# Engineering an antibody Fv against coenzyme PQQ synthesis protein D

Target, coenzyme PQQ synthesis protein D (Terrabacteria group): MKIKIKEGFLLRKVAGDHVVVPVGEAGKVFHGMIRLNDTGAFLWEQCRKETTKEQVLQAMAEKYEVDESVAADDLDRFLQQLRNAEILEETNE

Starting Fv: VH: EVQLVQSGAEVKKPGASVKVSCKASGYTFTDYAIHWVRQAPGQGLEWIGGIIPFLDMIYYRRKFQGRVTMTADTSTSTVYMELSSLRSEDTAVYYCARILYSASGPRPLMAYWGQGTLVTVSS VL: DVQVTQSPSSLSASVGDRVTITCRSSQSLLRSNGKNYLSWYLHKPGKAPQLLIYDASTRASGVPDRFSGSGSGTDFTLTISSLQPEDFATYYCLQTREIPPTFGQGTKVEIK

Co-folded model of the target and the binder:
Amino acid sequence: MKIKIKEGFLLRKVAGDHVVVPVGEAGKVFHGMIRLNDTGAFLWEQCRKETTKEQVLQAMAEKYEVDESVAADDLDRFLQQLRNAEILEETNE
Amino acid sequence: EVQLVQSGAEVKKPGASVKVSCKASGYTFTDYAIHWVRQAPGQGLEWIGGIIPFLDMIYYRRKFQGRVTMTADTSTSTVYMELSSLRSEDTAVYYCARILYSASGPRPLMAYWGQGTLVTVSS
Amino acid sequence: DVQVTQSPSSLSASVGDRVTITCRSSQSLLRSNGKNYLSWYLHKPGKAPQLLIYDASTRASGVPDRFSGSGSGTDFTLTISSLQPEDFATYYCLQTREIPPTFGQGTKVEIK
């Protein structure tokens, strides 16, 4: 399965905080703001371009000392939040 | 049993900040978002925002840009909402609430509520 | 922001009365999954709000069956089939289809 964050969500760093700002088409349907910690911002950047869960998990393993099952669970929970916010594109294979 | 216990009433001057706590118990703290709703005197309910503790992911209403933040302390199962640059119109009862389902994102079904915290902003 | 408007703003009723409150949204709250992202809350002075109805018509756990919700799209109704003394409160609808979530202005149900 391929995954990607929809176009129009800009990630910026302001005073140590990562803030996502919806613009353009995204701004028409999402008028809120999103703040992420460093790990959330990392996962966001991995999903900014089309990727897979497997590729993101490998990137997590390269960056963090984390158990594989914990990383997979955290990634699934992150993706589910994006899915429920309607900012995740998914393409089944 | 799910319980949310909020910090006590606060009196603040305009321009100050307030930090309201919401201590959660009776469930796996990182599995559920906590949202904040307020009610000013004589007014209806207003959604402020919510925090998803496992990644400190925050959704908040644009009108609070620059004035609101939320944090989670997983070691104490406590969420904090901080509102800065206070104005008299920020006088309200502030409620925290846990969502019904663990994966609701920014679309809360607020099923379990704290008792409320009165914040009074006066000169 | 999606606006939701309740009607009436207040009403007076007696114990045993059938009470109907409407909520109209400026945009459809129906999703492609067939769910309407509309919920109803009850709020009494000095108490926290209480979730009554979600997905337009699903009663939350522990809510008496005298409370029912109906409607789809832009027009929604909360019905209390036989008003009880504990039902005198302010009722709010909440839309969660669009971000930010927005409450209706409230409907105060008062004792006649």
């Amino acid at each position: 399965m391929k995954i990607k964050i929809k176009e129009g969500f800009l990630l910026r760093k302001v005073a140590g905080d990562h803030v996502v700002v919806p613009v353009g088409e995204a701004g028409k349907v999402f008028h809120g703001m999103i703040r992420l910690n460093d790990t959330g911002a990392f996962l966001w950047e991995q999903c900014r371009k089309e990727t897979t869960k497997e590729q993101v998990l490998q990137a997590m393993a390269e960056k963090y000392e984390v158990d594989e099952s914990v990383a997979a669970d955290d990634l699934d929970r992150f993706l589910q939040q994006l899915r429920n916010a309607e900012i995740l594109e998914e393409t089944n294979e | 049993e799910v319980q949310l216990v909020q910090s006590g009433a606060e009196v603040k001057k305009p321009g100050a900040s307030v930090k309201v706590s919401c201590k959660a118990s009776g469930y796996t703290f990182t599995d559920y978002a906590i949202h904040w709703v307020r009610q000013a005197p004589g007014q209806g309910l207003e959604w402020i925002g919510g925090i998803i503790p496992f990644l400190d992911m925050i959704y908040y209403r644009r009108k609070f840009q620059g004035r609101v933040t939320m944090t989670a302390d997983t070691s104490t199962s406590t969420v904090y909402m901080e509102l800065s640059s206070l104005r008299s119109e920020d006088t309200a009862v502030y409620y925290c609430a846990r969502i019904l389902y663990s994966a609701s994102g920014p679309r809360p079904l607020m099923a379990y509520w704290g008792q409320g915290t009165l914040v009074t902003v006066s000169s | 922001d999606v606006q939701v408007t309740q009607s009436p703003s207040s009403l007076s009723a007696s114990v045993g009365d059938r009470v109907t409150i409407t909520c109209r949204s400026s945009q459809s709250l129906l999703r492609s999954n067939g769910k309407n992202y509309l919920s109803w809350y009850l709020h009494k002075p000095g108490k926290a709000p209480q979730l009554l109805i979600y997905d337009a018509s699903t009663r939350a756990s522990g809510v008496p069956d005298r409370f029912s919700g109906s409607g789809s799209g832009t027009d929604f109704t909360l019905t209390i089939s036989s008003l009880q003394p504990e039902d005198f409160a302010t009722y709010y609808c909440l839309q969660t289809r669009e971000i930010p979530p927005t409450f209706g202005q409230g409907t105060k149900v008062e004792i006649k």

All structures and binding outcomes here are predictions, with no measurements behind them.

## The CDR-H3 and CDR-H2 contacts

Trial 1 made H:S104E/H:R107N/L:E98F in the starting design, the first reference (H: and L: mark the sequentially numbered heavy and light chains; target residues have no prefix). H:Arg107 had formed a salt bridge with Glu86 and a hydrogen bond to the Asn84 backbone, while H:Ser104 grazed Asn84 and L:Glu98 grazed Val29. The variant ranked worse. It could not be placed reliably, but removing a positive charge and adding a negative one near Glu86 may have contributed.

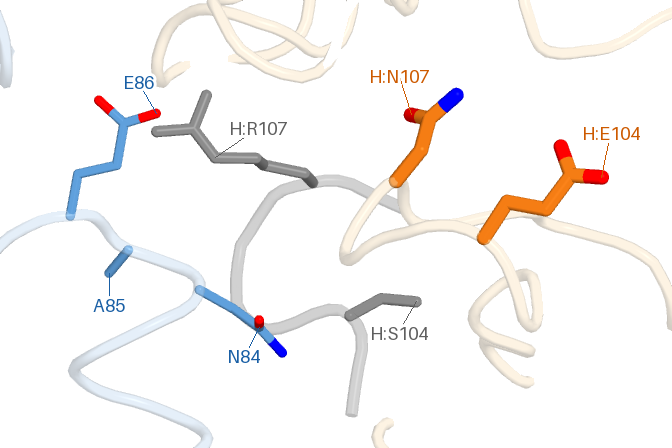
H:R107N and H:S104E are overlaid on the reference pose beside Asn84, Ala85 and Glu86, with old side chains gray, new ones orange and target residues blue. Dashes in these pictures mark polar contacts in a single prediction; the discussion ignores those that don't recur across predictions.

Trial 2, H:I52L/H:D56L, changed residues that rested against Gln81 and Asn37, respectively. It underperformed badly in silico. No dependable pose emerged, so altered shape at H:52 and lost charge at H:56 both remained possible causes.

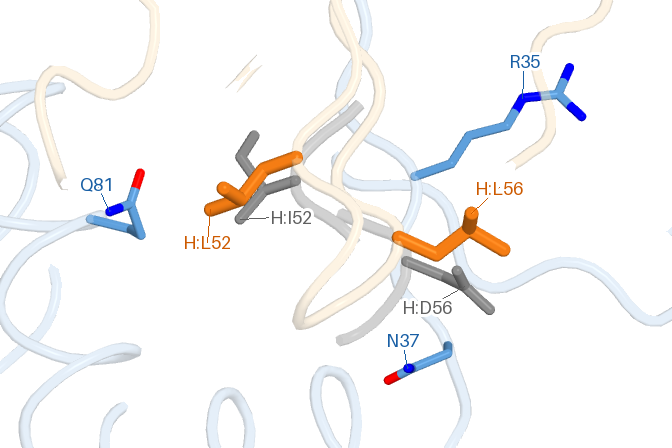
H:D56L and H:I52L are shown with Arg35, Asn37 and Gln81.

Trial 3 introduced H:L55N/H:S104T. H:Leu55 had packed against Thr39 and Phe78, its backbone bonded to Asn37, and H:Ser104 had brushed Asn84. The pair ranked better and became the reference. H:Asn55 kept the backbone bond and added a hydrogen bond to Gln81, while H:Thr104 remained peripheral. Pairing two amides was the likelier source of the gain.

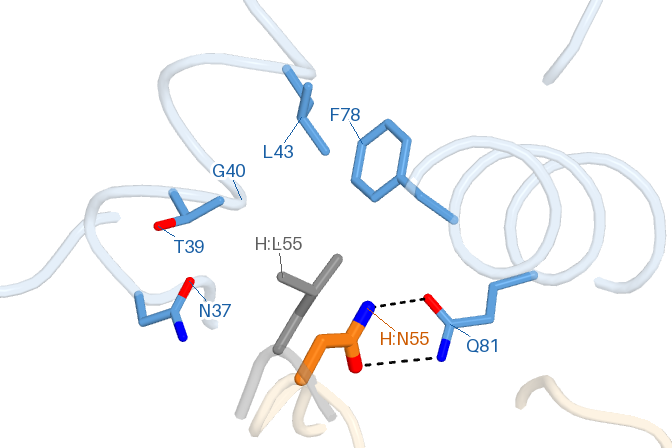
H:L55N is shown among Asn37, Thr39, Gly40, Leu43, Phe78 and Gln81.

Trial 4, H:R107T, replaced the arginine that engaged Asn84 and Glu86. It was predicted to be harmless but no improvement, and was not kept. Threonine made no lasting contact, and H:Tyr59 lost its packing against Phe30. The arginine's bonds apparently brought little net benefit.

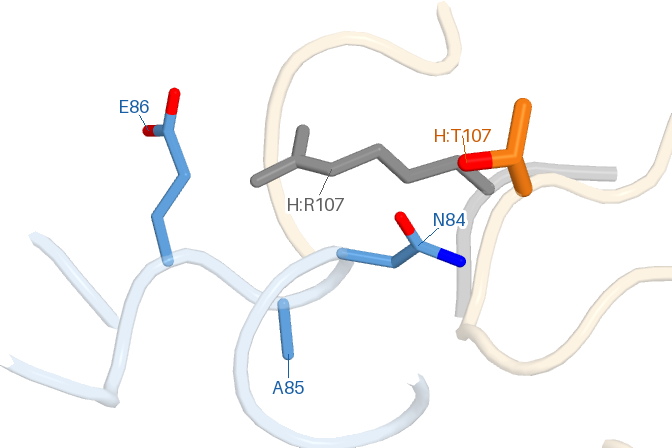
H:R107T appears beside Asn84, Ala85 and Glu86.

In trial 5, H:D56Y altered a residue in only light contact with Arg35 and Asn37. The design ranked far worse. Its binding mode was uncertain; perhaps the site could not accommodate an aromatic ring, or needed a negative charge near Arg35.

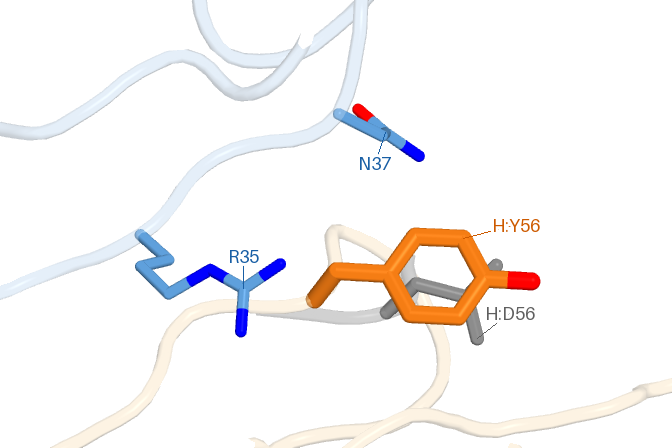
H:D56Y is shown with Arg35 and Asn37.

## CDR-L3 and the heavy-chain loops

Trial 6 combined H:P106L/L:I99L. H:Pro106 had lain against Asn84 and Ala85, while L:Ile99 contacted Phe30 and shared a backbone hydrogen bond with His31. The combination was predicted to be very harmful. No reliable complex was obtained. Losing proline's rigidity or isoleucine's β-branching could have changed either loop's shape.

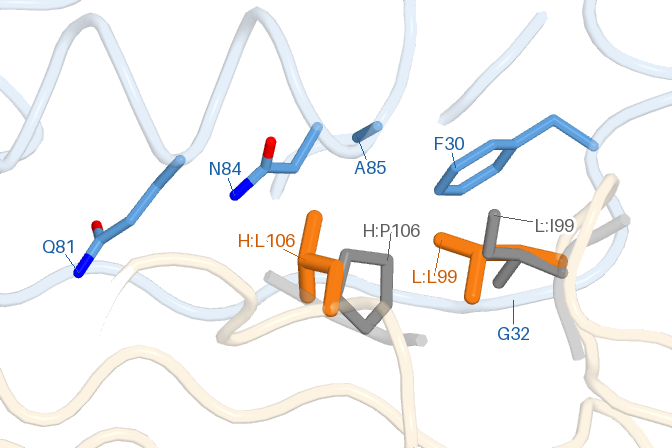
L:I99L and H:P106L appear with Phe30, Gly32, Gln81, Asn84 and Ala85.

Trial 7, H:D56E/L:I99V, lengthened the acid bordering Arg35 and Asn37 and shortened the side chain on Phe30. It outperformed the reference in silico and replaced it. L:Val99 preserved the Phe30 packing and His31 bond, and H:Glu56 only skimmed Arg35. Charge and β-branching were conserved, but the contacts did not explain the gain.

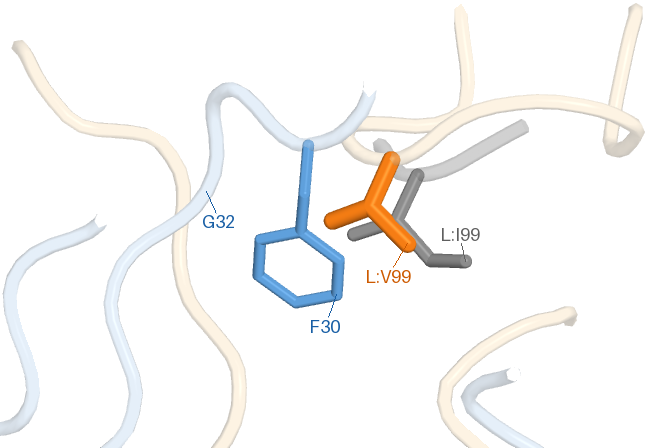
L:I99V is shown beside Phe30 and Gly32.

Trial 8 made H:M110L/L:T96N/L:P100S. Of the old residues, only L:Pro100 had consistently touched the target, at His31. The set was predicted to be helpful and was carried forward. L:Ser100 lightly touched His31 and Gly32, and the other two new residues made no steady contact. L:Asp1 now reached His31 and L:Val99 reached Ala85, although H:Arg62 and L:Val99 lost hydrogen bonds to the His31 backbone. CDR-L3 may have settled differently, but no single substitution could be credited.

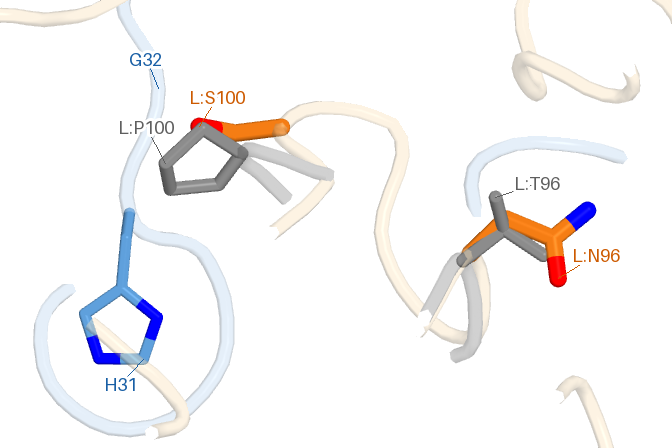
L:P100S and L:T96N are shown with His31 and Gly32.

Trial 9 tested H:M57A/L:S100P. H:Met57 had nestled against Leu36, Phe78 and Gln81, whereas L:Ser100 grazed His31 and Gly32. This variant ranked far worse. Alanine scarcely reached Arg35, Leu36 and Gln81, and the light chain reverted to its earlier contacts. Lost hydrophobic packing was a plausible cause, though the returning proline may have shared responsibility.

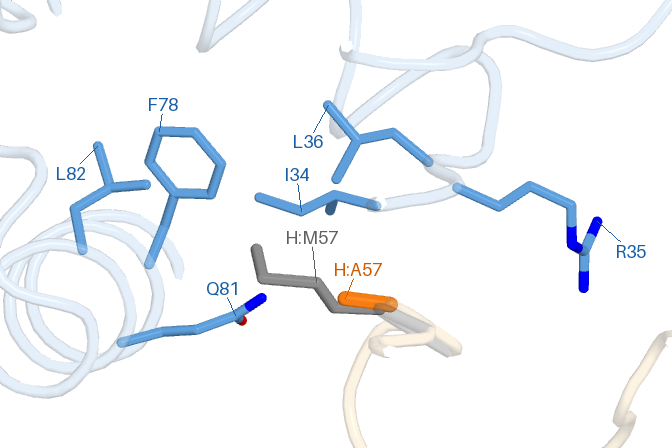
H:M57A appears among Ile34, Arg35, Leu36, Phe78, Gln81 and Leu82.

Trial 10 introduced H:Y59P/H:G105N/L:S100K. H:Tyr59 had packed against Phe30 and Ile34; H:Gly105 had only brushed Asn84, and L:Ser100 His31 and Gly32. In silico, it underperformed by a wide margin. The pose was unresolved. Proline may have both removed aromatic packing and distorted the strand in which H:Ile58 and H:Tyr60 paired with the target backbone, but its effect was not isolated.

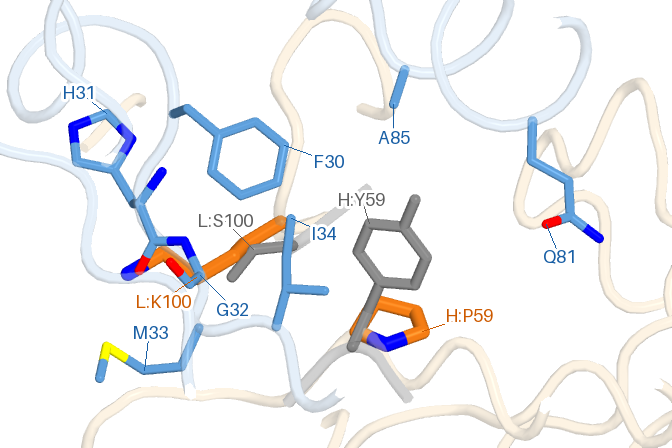
H:Y59P and L:S100K are overlaid on the reference pose near Phe30, His31, Gly32 and Ile34.

## The CDR-H2 tip and the target helix

Trial 11 made H:I52D/H:N55I/H:L110M. H:Ile52 had leaned on Gln81, H:Asn55 had bonded to Gln81 and Asn37, and H:Leu110 had no stable partner. The prediction was strongly harmful. H:Asp52 gained a salt bridge to Arg77 and a hydrogen bond to Gln81, while H:Ile55 packed against Arg77 and Phe78 without bonding to Gln81. The light chain lost some packing at His31 and Glu86. The new bonds may not have repaid the loss of asparagine and the cost of partly burying a charge.

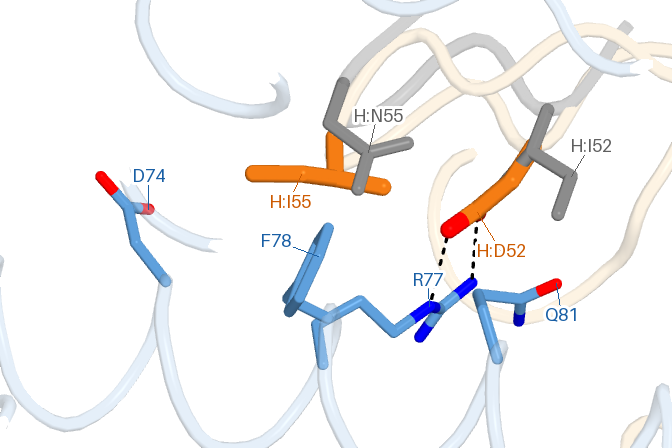
H:N55I and H:I52D are shown with Asp74, Arg77, Phe78 and Gln81.

Trial 12, H:N55L/H:E56D, restored two starting residues in place of the Gln81-bonded amide and the acid skirting Arg35 and Asn37. It ranked far worse. H:Leu55 lay against Arg77, Phe78 and Gln81 with neither of asparagine's hydrogen bonds. Contacts at H:56 were unchanged, which pointed toward the leucine.

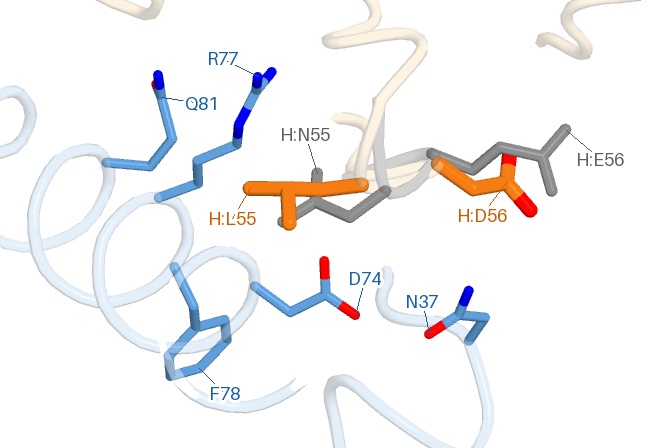
H:N55L and H:E56D appear with Asn37, Asp74, Arg77, Phe78 and Gln81.

Trial 13 made H:N55L alone, replacing the partner of Asn37 and Gln81. This substitution underperformed severely in silico. Leucine kept the backbone bond to Asn37 and packed against Thr39 and Phe78, but could not hydrogen-bond to Gln81. That polar interaction seemed more valuable here than added hydrophobic contact.

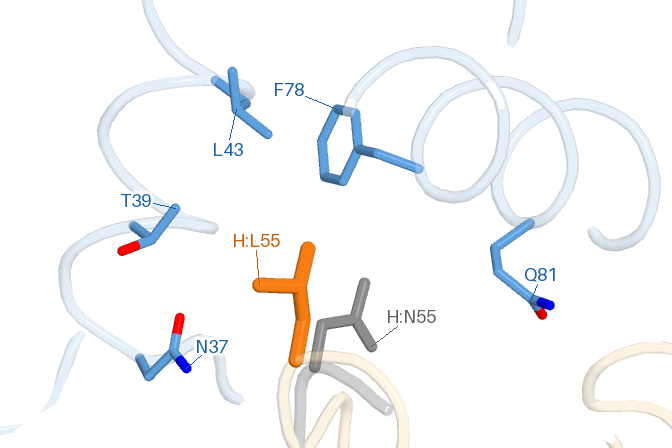
H:N55L is shown among Asn37, Thr39, Leu43, Phe78 and Gln81.

Trial 14, H:N55L/H:T104S, changed the same asparagine along with the threonine grazing Asn84. The pair ranked worse. Leucine made the same contacts as in trial 13, and serine had no steady partner. The milder penalty suggested that asparagine, rather than threonine, had driven the gain in trial 3.

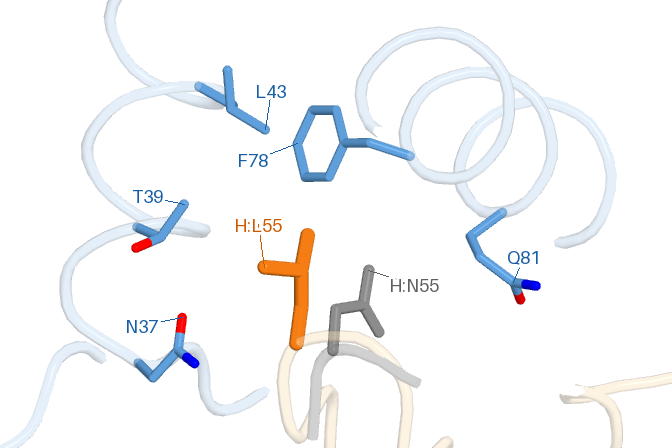
H:N55L appears with Asn37, Thr39, Leu43, Phe78 and Gln81.

## The edges near Asn84 and Asn37

Trial 15 applied H:R107T to the trial 8 reference, where the arginine still bonded to the Asn84 backbone but no longer bridged to Glu86. This time it ranked better and became the reference. Threonine had no lasting contact, and L:Asp1 lost its packing against His31, so the contacts offered no clear explanation. Without its salt bridge, the long, charged arginine may have cost more than it contributed.

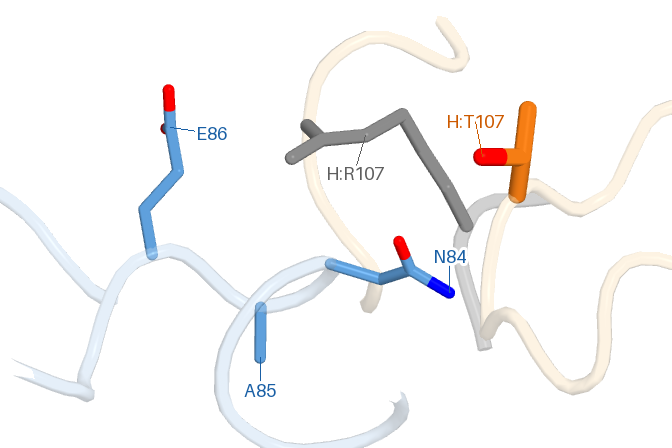
H:R107T is shown beside Asn84, Ala85 and Glu86.

Trial 16, H:E56V, replaced the glutamate that lightly touched Arg35 and Asn37. It was predicted to be very harmful, even though valine packed against Asn37 and shared a backbone hydrogen bond with it. Together with the leucine and tyrosine results, this suggested a preference for an acid, perhaps through attraction to Arg35.

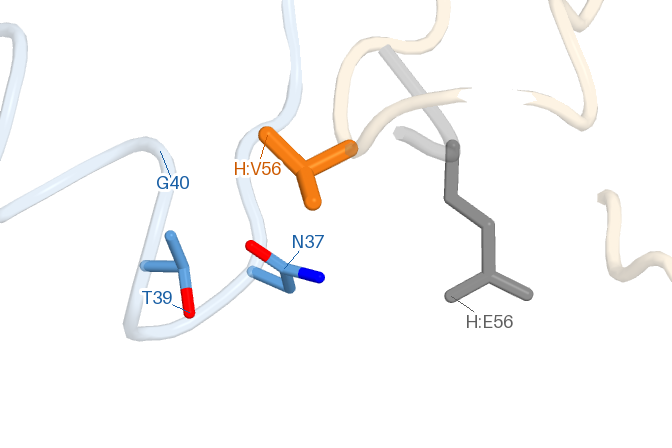
H:E56V is shown with Asn37, Thr39 and Gly40.

## The whole interface

The best design came from trial 15 and ranked far better than the start, with a confidently predicted interface. It carried H:L55N/H:D56E/H:S104T/H:R107T/H:M110L and L:T96N/L:I99V/L:P100S.

Final Fv: VH: EVQLVQSGAEVKKPGASVKVSCKASGYTFTDYAIHWVRQAPGQGLEWIGGIIPFNEMIYYRRKFQGRVTMTADTSTSTVYMELSSLRSEDTAVYYCARILYSATGPTPLLAYWGQGTLVTVSS VL: DVQVTQSPSSLSASVGDRVTITCRSSQSLLRSNGKNYLSWYLHKPGKAPQLLIYDASTRASGVPDRFSGSGSGTDFTLTISSLQPEDFATYYCLQNREVSPTFGQGTKVEIK

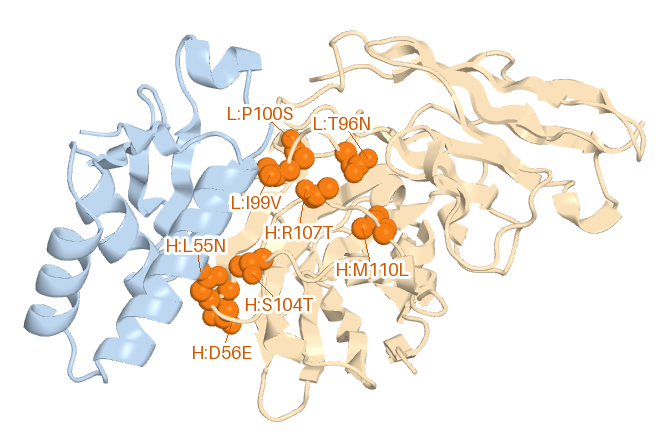
The final complex shows the target in pale blue and the binder in pale orange, with substituted side chains as orange spheres.

The predictions favored a heavy-chain strand in which H:Ile58 and H:Tyr60 paired with the backbone of Arg35 and Met33. Around it, substantial hydrophobic or aromatic side chains supplied packing: H:Ile52 on Gln81, H:Phe54 on Arg77, H:Met57 on Leu36 and Phe78, and H:Tyr59 on Phe30 and Ile34. H:Asp31 complemented Arg77, and L:Arg31 and L:Arg97 complemented Glu86, although these charges were never varied.

The clearest predicted preferences were asparagine at H:55, bonding to Gln81, and an acid at H:56. Threonine was favored over arginine at H:107 in the later background, while β-branched L:Val99 on Phe30 and small L:Ser100 were supported only in combinations. The predictions argued against hydrophobic residues at H:55 or H:56 and, less directly, against replacing H:Ile52 or H:Pro106, truncating H:Met57, or putting proline at H:59.